# Mutating a minibinder against a glycosyltransferase family 2 protein

The target, a glycosyltransferase family 2 protein from Alteromonadales: MIGAIIVVYNPDLALAERLLTRVYNQTEHVVIVDNSPKAHDFSKVIEHYEYMHFPANLGIAAAHNHGLRYLLSIGCEYGLLLDQDSQITTDFVFRLSSLMMASKSLKQDIAAIGPSISCSFTNKTERSLIQREVFEYEELVGVTQIIASGMLIDLGFLDQIGFKDEKLFIDGVDHEWCWRARDMGLQIAKAKKIEMVHRLGDSRSKFIGVTYKVGSPIRLYYQFRNILLLSRRSYVPLYWKVRCLGLIPVRFFLNSTMQQNRLDRIRYMLYGLVDGLKGISGSYATNRR

The starting minibinder, 92 residues long: LRLRRYRRRRLRDERGRFISYDEAERILRERASAGRPFTPRNRRIARALNAYLDYQQDKQGLELLRFFVPFYAAILRFFFPGLYRRLRRRLR

Folding the sequences together gives this model.
């Protein structure tokens, strides 16, 4: 029994409704966790779904956990995480769950399987410099982490791994969960032949021949803070720590000089660095004095 | 900055003979391809392989650190030579 969890925040309704139609026909249960200020009604697109509305925006980690707890409470074996703008084929869940069920019957201790990600901007499969391949089976590649979009989780491992770290709020949540699972001896895998198209951020720009991803100003608070918070954790890969810490000045410069709302971006980055150095976690609004 | 602790385990096959990590990976891959469930020993081997590969990643992180330190030292020397000289004196 497979349940899908879709977290929405001020969604493009056309994209979200298209995703919901596709996922509704492929899963036994659909959970929508709405972090938007105003609630949304999806009953015109799908008939049966669980809806949770949090107008104060709990962050992605808490939203996932509400969905995961619900799927556990109704006896789901697997949870599929999706972003509001994910694009999946009509056989996506069947193909991905078939790989998961095969790995479970082989007792390979795989906690989550995700698709290969292609960029909608370039139409090429993306490879992260930080994601490392651990081992390779015919259709599965063990990896250090996967993103939440298209992540199929074996819910039977949640009591061992625990839920997402809500103190991170948004950035690094899926990576941290994967790293924690691997620290416990479980595996995270990528399906080599199952692709999902993923939209990269709000916009793309090139700087000296490098593709740069732009987010909202307040997201910079979490990005900078969470690099510092995660770098303190022993199970976080050292390569990730060094790369992210080493690139802080570059990212600070780019967001200070080549983006709109430069003063707001500088303020958020500085608050993030200060809170990260002090070990302060949680939402920006809560930490605001 | 915290580092993962690593102590290399000696791996043995089901007959007790020492095997390399490359052989261990091949054994697990062949077993999965044959459709045979992993034994508790196979899962222990898989965990040891993951720990070893994580250690190899950490070594790559140290190499990246060796790149960043002189890179930023050069930037500091070029743009803030007074501060660079003070910091260098503190490091002897």
């Amino acid at each position: 029994m497979i349940g899908a969890i879709i977290v929405v925040y001020n969604p493009d309704l056309a994209l979200a409704e298209r995703l919901l139609t596709r996922v509704y026909n492929q899963t036994e249960h659909v959970v929508i966790v709405d972090n938007s200020p105003k609630a949304h009604d999806f009953s015109k697109v799908i008939e049966h779904y669980e809806y949770m509305h949090f107008p104060a925006n709990l962050g992605i980690a808490a939203a996932h956990n509400h969905g995961l707890r619900y799927l556990l409470s109704i006896g789901c074996e697997y949870g599929l995480l999706l972003d509001q703008d994910s694009q999946i084929t009509t056989d996506f869940v069947f193909r991905l769950s078939s790989l998961m069920m095969a790995s479970k019957s082989l007792k390979q201790d795989i906690a989550a399987i995700g698709p290969s990600i292609s960029c909608s901007f370039t139409n090429k499969t993306e490879r992260s410099l930080i994601q490392r391949e651990v081992f390779e089976y015919e259709e599965l590649v063990g990896v250090t982490q996967i993103i939440a979009s298209g992540m199929l989780i074996d819910l039977g491992f949640l009591d061992q791994i625990g839920f997402k770290d809500e103190k991170l709020f948004i950035d690094g949540v899926d990576h941290e969960w994967c790293w924690r699972a691997r620290d416990m001896g479980l595996q995270i895998a990528k399906a080599k032949k199952i692709e999902m198209v993923h939209r990269l951020g709000d916009s793309r720009s090139k700087f000296i021949g490098v593709t740069y991803k732009v987010g909202s100003p307040i997201r910079l608070y979490y990005q900078f803070r969470n690099i510092l918070l995660l770098s303190r954790r022993s199970y976080v890969p050292l390569y990730w720590k060094v790369r992210c810490l080493g690139l802080i000045p570059v990212r600070f410069f780019l967001n200070s000089t080549m983006q709109q709302n430069r003063l707001d971006r500088i303020r958020y980055m500085l608050y993030g660095l200060v809170d990260g150095l002090k070990g302060i976690s949680g939402s920006y609004a809560t930490n605001r004095r | 900055l915290r580092l993962r602790r690593y102590r290399r385990r000696r791996l043995r096959d089901e007959r007790g003979r020492f095997i390399s990590y490359d052989e261990a990976e091949r054994i697990l891959r062949e077993r999965a391809s044959a459709g045979r469930p992993f034994t508790p020993r196979n899962r222990r081997i898989a965990r040891a392989l993951n720990a070893y590969l994580d250690y190899q990643q950490d070594k790559q992180g140290l190499e990246l650190l060796r790149f960043f330190v002189p890179f930023y030292a050069a930037i500091l020397r070029f743009f803030f030579p007074g501060l660079y000289r003070r910091l260098r004196r503190r490091l002897r």

The site on the target runs from Leu106–Asp109, across strand residues Val134–Tyr137 and Gln187, past Arg132 and Arg182, to a largely hydrophobic helical surface between Leu238 and Pro249. The binder covers it mainly with helix 2, helped by helix 1 and its loops. Every residue numbered above 100 belongs to the target. All structures and binding outcomes here are computed, not measured.

Each variant is built on the reference, meaning the best design so far, and compared with it.

## Q57G and Q60E

In binder helix 2, Gln57 rests against target Arg132 and Gln60 hydrogen-bonds to it. Swap in Q57G and Q60E, and you get a stronger predicted binder, which becomes the reference.

Glu60 forms a salt bridge with Arg132, while Gly57 only grazes Arg132 and Tyr239. Giving the arginine a negatively charged partner probably helps, though the two mutations are not tested separately.

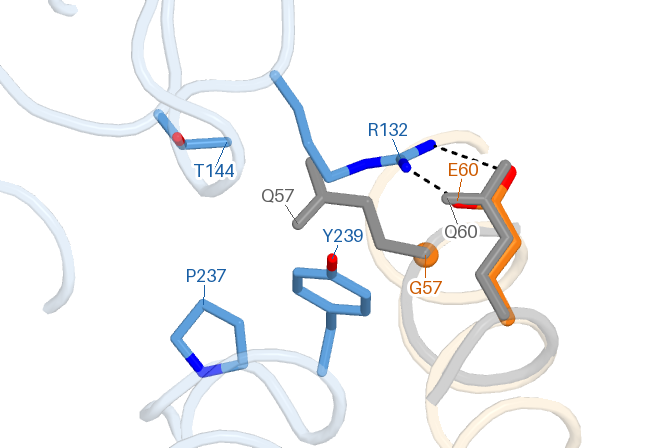
Q57G and Q60E near target Arg132 and Tyr239, with old side chains gray, new ones orange and target residues blue. These views use one predicted model apiece and draw its polar contacts as dashes; the text counts only contacts that most of the models share.

## F38Y and A46V

Binder loop residue Phe38 lies against target Lys107, Gln108 and Tyr137, with a backbone hydrogen bond to Leu106. Ala46 in helix 2 just reaches Gln187. With F38Y and A46V, predicted affinity falls sharply.

No reliable pose emerges, so contacts cannot show whether the added hydroxyl or valine's poor fit to helices matters more.

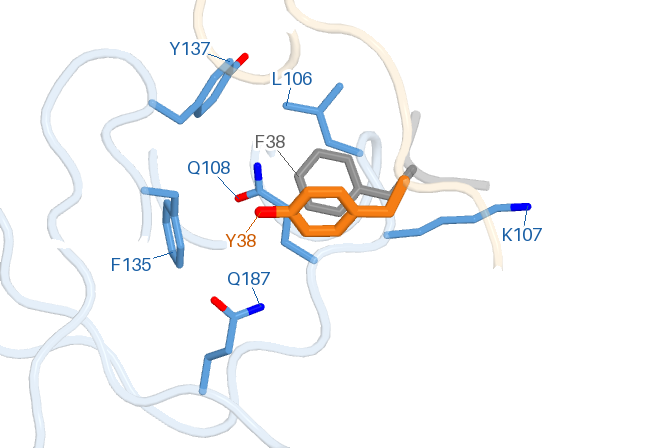
F38Y among target Leu106, Lys107, Gln108 and Tyr137.

## L1F and L28A

The binder's N-terminal Leu1 touches target Lys241 and Leu245, and Leu28 in helix 1 touches Tyr137. Given L1F and L28A, the binder will likely bind far worse.

Its placement becomes uncertain. Either extra bulk at the terminus or lost packing against Tyr137 could be responsible.

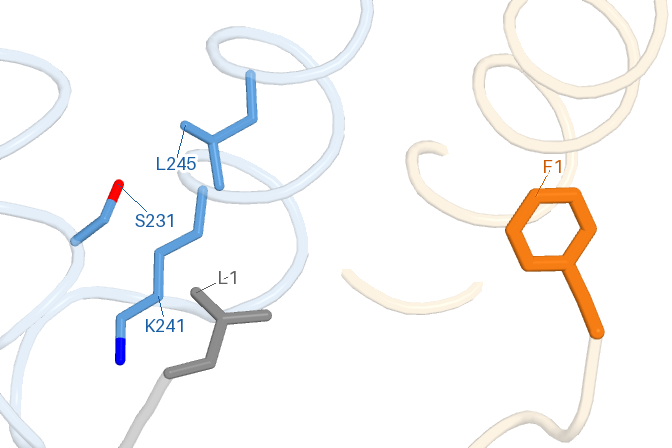
L1F, overlaid on the reference pose, near target Lys241 and Leu245.

## A32L and F38Y

Ala32 in binder helix 1 and Phe38 in the following loop both contact target Tyr137. Under A32L and F38Y, the interface is predicted to become much weaker.

There is no dependable pose to inspect. Both mutations add bulk, so crowding around Tyr137 is plausible, but neither variant containing F38Y isolates it.

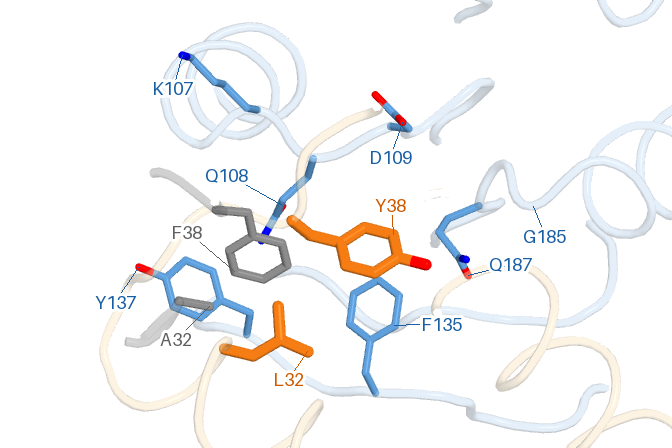
A32L and F38Y near target Lys107, Gln108 and Tyr137.

## P37D and E60R

P37D replaces the binder loop proline resting on target Leu106, and E60R reverses the charge paired with Arg132. The predicted outcome is a steep decline.

The complex cannot be modelled with confidence. Arg60 would probably repel Arg132, while aspartate gives up proline's rigidity and nonpolar surface.

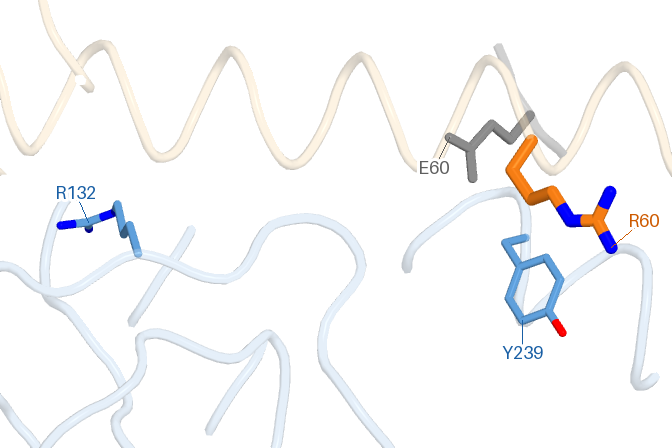
E60R beside target Arg132 and Tyr239.

## A46Q

Binder Ala46 makes only glancing contact with target Gln187. Swap in A46Q and the binder ends up stronger in the prediction, so this becomes the reference.

Gln46 lies against Phe135 and Tyr137 and hydrogen-bonds to the latter. Binder Arg43 also gains contact with Lys107 and Asp109, including a hydrogen bond to the Lys107 backbone. Glutamine seems to span a gap that alanine leaves open, with a partner available for its polar tip.

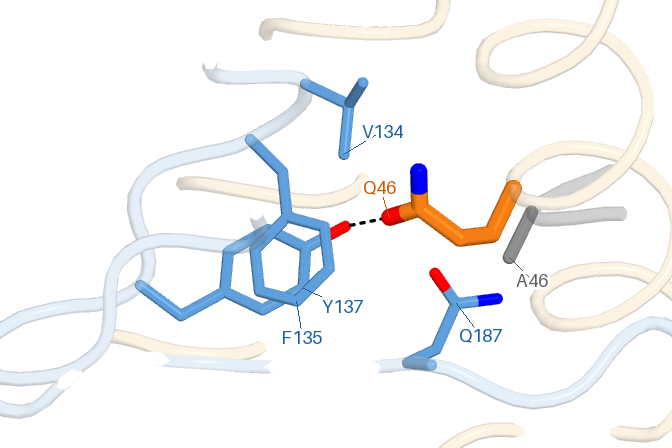
A46Q beside target Phe135, Tyr137 and Gln187.

## G61V

Gly61 in binder helix 2 skims target Leu238, Tyr239 and Val242. When the binder is modified through G61V, its computed affinity drops heavily.

No trustworthy pose remains. Valine suits these neighbours chemically, so the likelier problem is space: the helices may sit too close for a branched side chain.

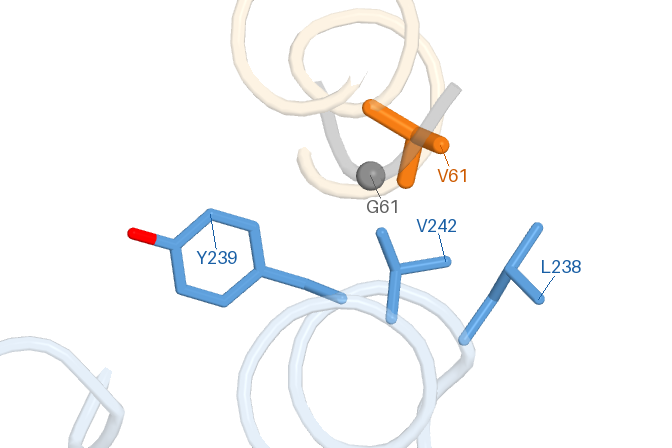
G61V facing target Leu238, Tyr239 and Val242.

## R4L and L53H

Arg4, in the binder's N-terminal loop, touches target Tyr235 and sits near the like charge of Arg182. Leu53 in helix 2 contacts Val134. If given R4L and L53H, the binder is expected to bind better, and both mutations carry forward.

His53 keeps the Val134 contact. Leu4 has no persistent partner, and binder Arg2 and Leu3 lose contacts too. Relief of repulsion may outweigh those losses, although histidine could also contribute.

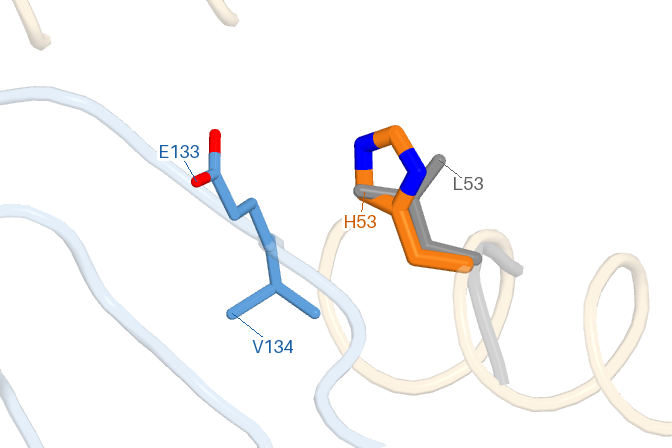
L53H beside target Glu133 and Val134.

## Q56N

Gln56 in binder helix 2 only brushes target Arg132. Under Q56N, the modelled interface becomes much weaker.

The shorter Asn56 makes no lasting target contact. Elsewhere, binder Arg43 loses its salt bridge to Asp109 and Leu64 leaves Arg243, while Tyr72 gains a hydrogen bond to the Leu245 backbone. The local contacts hardly explain so large a drop, but asparagine's lower helix propensity might.

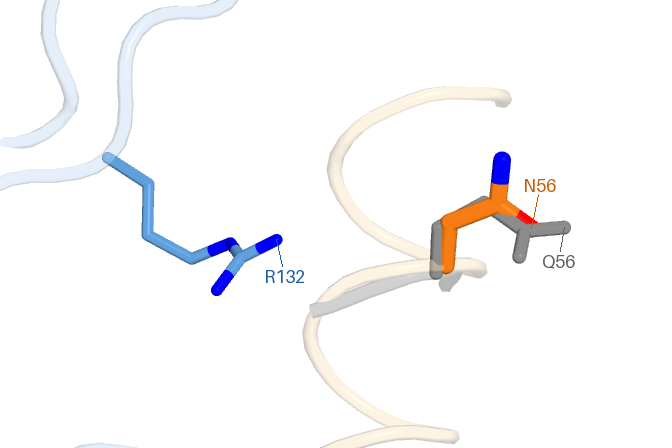
Q56N near target Arg132.

## Q56N and E60K

Here Q56N comes with E60K, changing both the binder's glancing contact with target Arg132 and its salt bridge there. The result is a large decline in predicted binding.

The pose shifts, neither new residue holds a target contact, and binder Phe38 and Gln46 lose Tyr137 and Phe135, respectively. Charge repulsion is plausible, but Q56N is already very costly alone.

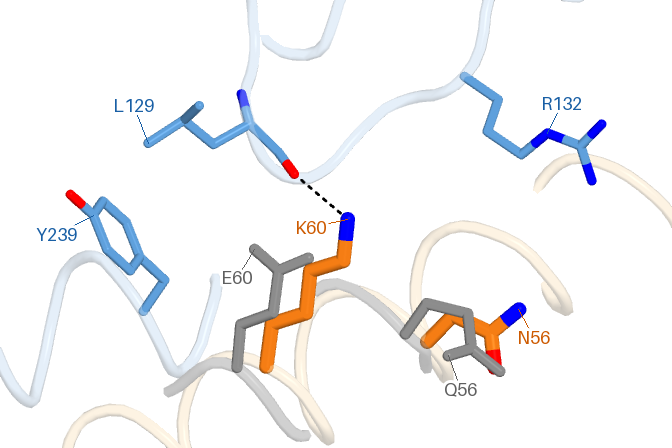
Q56N and E60K near target Leu129, Arg132 and Tyr239.

## D54S and L64I

In binder helix 2, Asp54 forms a salt bridge with target Arg182, and Leu64 nestles among Tyr239, Val242 and Arg243. Put in D54S and L64I, and the predicted binder is far weaker.

Its pose is unresolved. Serine removes the charge and isoleucine moves the branch next to the backbone, either of which could hurt.

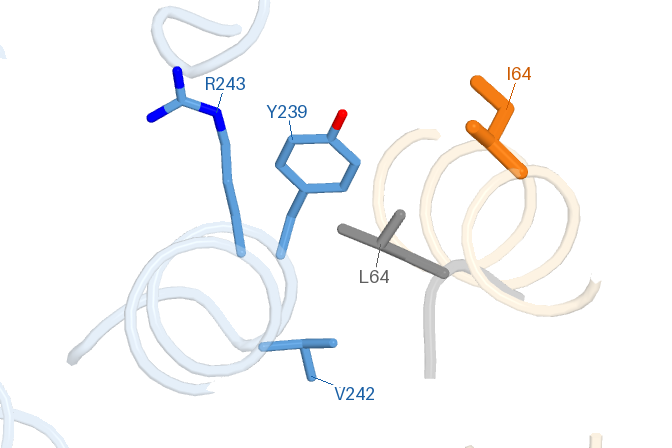
L64I, overlaid on the reference pose, by target Tyr239, Val242 and Arg243.

## R36K and Q56D

Binder loop residue Arg36 lightly touches target Leu106, as Gln56 does Arg132. With R36K and Q56D, computed affinity falls steeply.

The binder shifts, leaving Lys36 grazing Gln108 and Asp56 still marginal at Arg132. Binder Arg5 engages Tyr235 and Glu25 pairs with Lys107, but Ala32 loses Tyr137, Pro37 loses Leu106, and Phe38 loses its backbone hydrogen bond. Like asparagine, aspartate may destabilize helix 2, though R36K could share the blame.

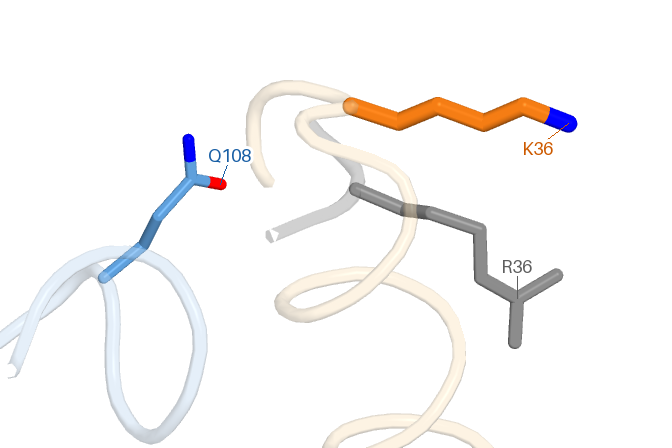
R36K near target Gln108, with the reference binder overlaid on the variant's pose.

## N50W and F68Q

In binder helix 2, Asn50 hydrogen-bonds to target Gln187, and Phe68 covers Val242, Gly246 and Leu247. Given N50W and F68Q, the binder is expected to bind much worse.

Trp50 contacts Arg132, Phe135 and Gln187 without that hydrogen bond, and Gln68 retains only Leu247. Binder Ala32 and Arg43 lose contacts as well. Tryptophan may push its neighbours out of place, while glutamine is probably poor cover for a hydrophobic patch.

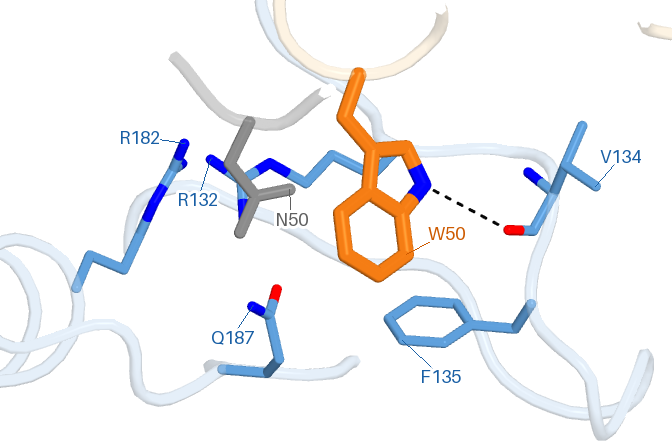
N50W among target Arg132, Phe135 and Gln187.

## R36K and D54R

Binder Arg36 sits at the edge of target Leu106, and Asp54 pairs with Arg182. Under R36K and D54R, the interface is predicted to weaken.

Lys36 still grazes Leu106. Arg54 finds a salt bridge with Asp183 and a hydrogen bond to the Ser234 backbone. These new partners may partly offset losing Arg182.

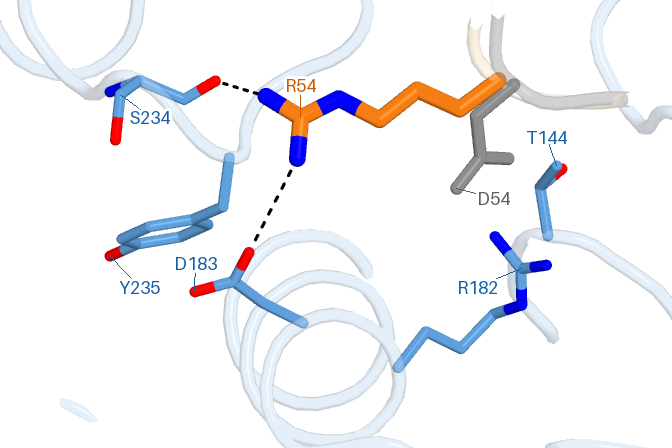
D54R near target Arg182, Asp183 and Ser234.

## F38V and Q46M

F38V shrinks the binder side chain lying against target Gln108 and Tyr137, and Q46M replaces the glutamine that touches Phe135 and hydrogen-bonds to Tyr137. The computed outcome is a major decline.

Val38 keeps the backbone bond to Leu106 and touches Lys107 and Gln108, while Met46 settles against Gln187. Both positions let go of Tyr137, which is the likely cost.

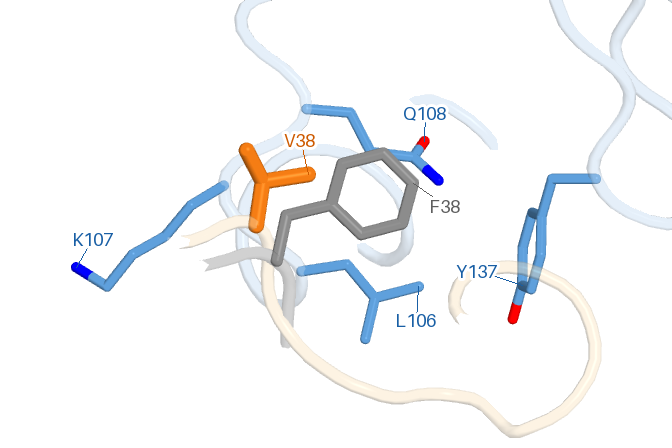
F38V among target Leu106, Lys107, Gln108 and Tyr137.

## L28F

In the current reference, Leu28 of binder helix 1 scarcely reaches target Tyr137. Swap in L28F and predicted binding ends up far weaker.

Phe28 does press against Tyr137, and binder Tyr72 gains a hydrogen bond to the Leu245 backbone. The contacts do not explain the loss, though the larger ring might strain the binder's own packing.

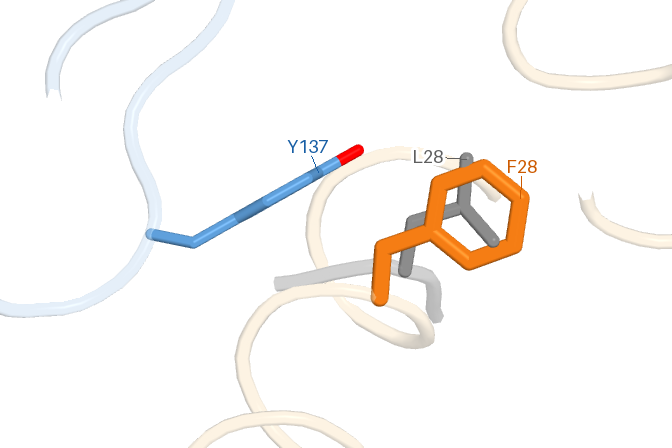
L28F beside target Tyr137.

## What this target wants from a binder

The best design carries R4L, A46Q, L53H, Q57G and Q60E, and is predicted to bind far better than the start, with a confidently modelled interface.

Its sequence: LRLLRYRRRRLRDERGRFISYDEAERILRERASAGRPFTPRNRRIQRALNAYHDYQGDKEGLELLRFFVPFYAAILRFFFPGLYRRLRRRLR

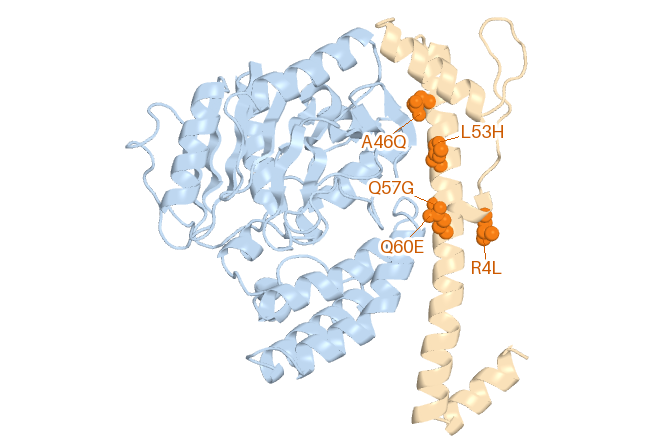
The final complex, with the target pale blue, the binder pale orange and side chains that differ from the start as orange spheres.

The predictions favor polar partners along the first part of binder helix 2. Arg43 pairs with target Asp109, the amides Gln46 and Asn50 hydrogen-bond to Tyr137 and Gln187, and the acids Asp54 and Glu60 meet Arg182 and Arg132. Further along, binder Leu64, Leu65, Phe68 and Tyr72 provide hydrophobic cover for the target surface from Tyr239 to Pro249. At the opposite end, small Ala32 and aromatic Phe38 contact target Tyr137, and Pro37 rests on Leu106. Many of these preferences rest on modelled contacts or paired mutations.

The single mutations give the clearest advice: the predictions favor glutamine over alanine at binder position 46, and keeping Leu28, Gln56 and Gly61. They also argue against positive charges facing the target's arginines, poor helix formers at position 56, and extra bulk where the fit already looks close.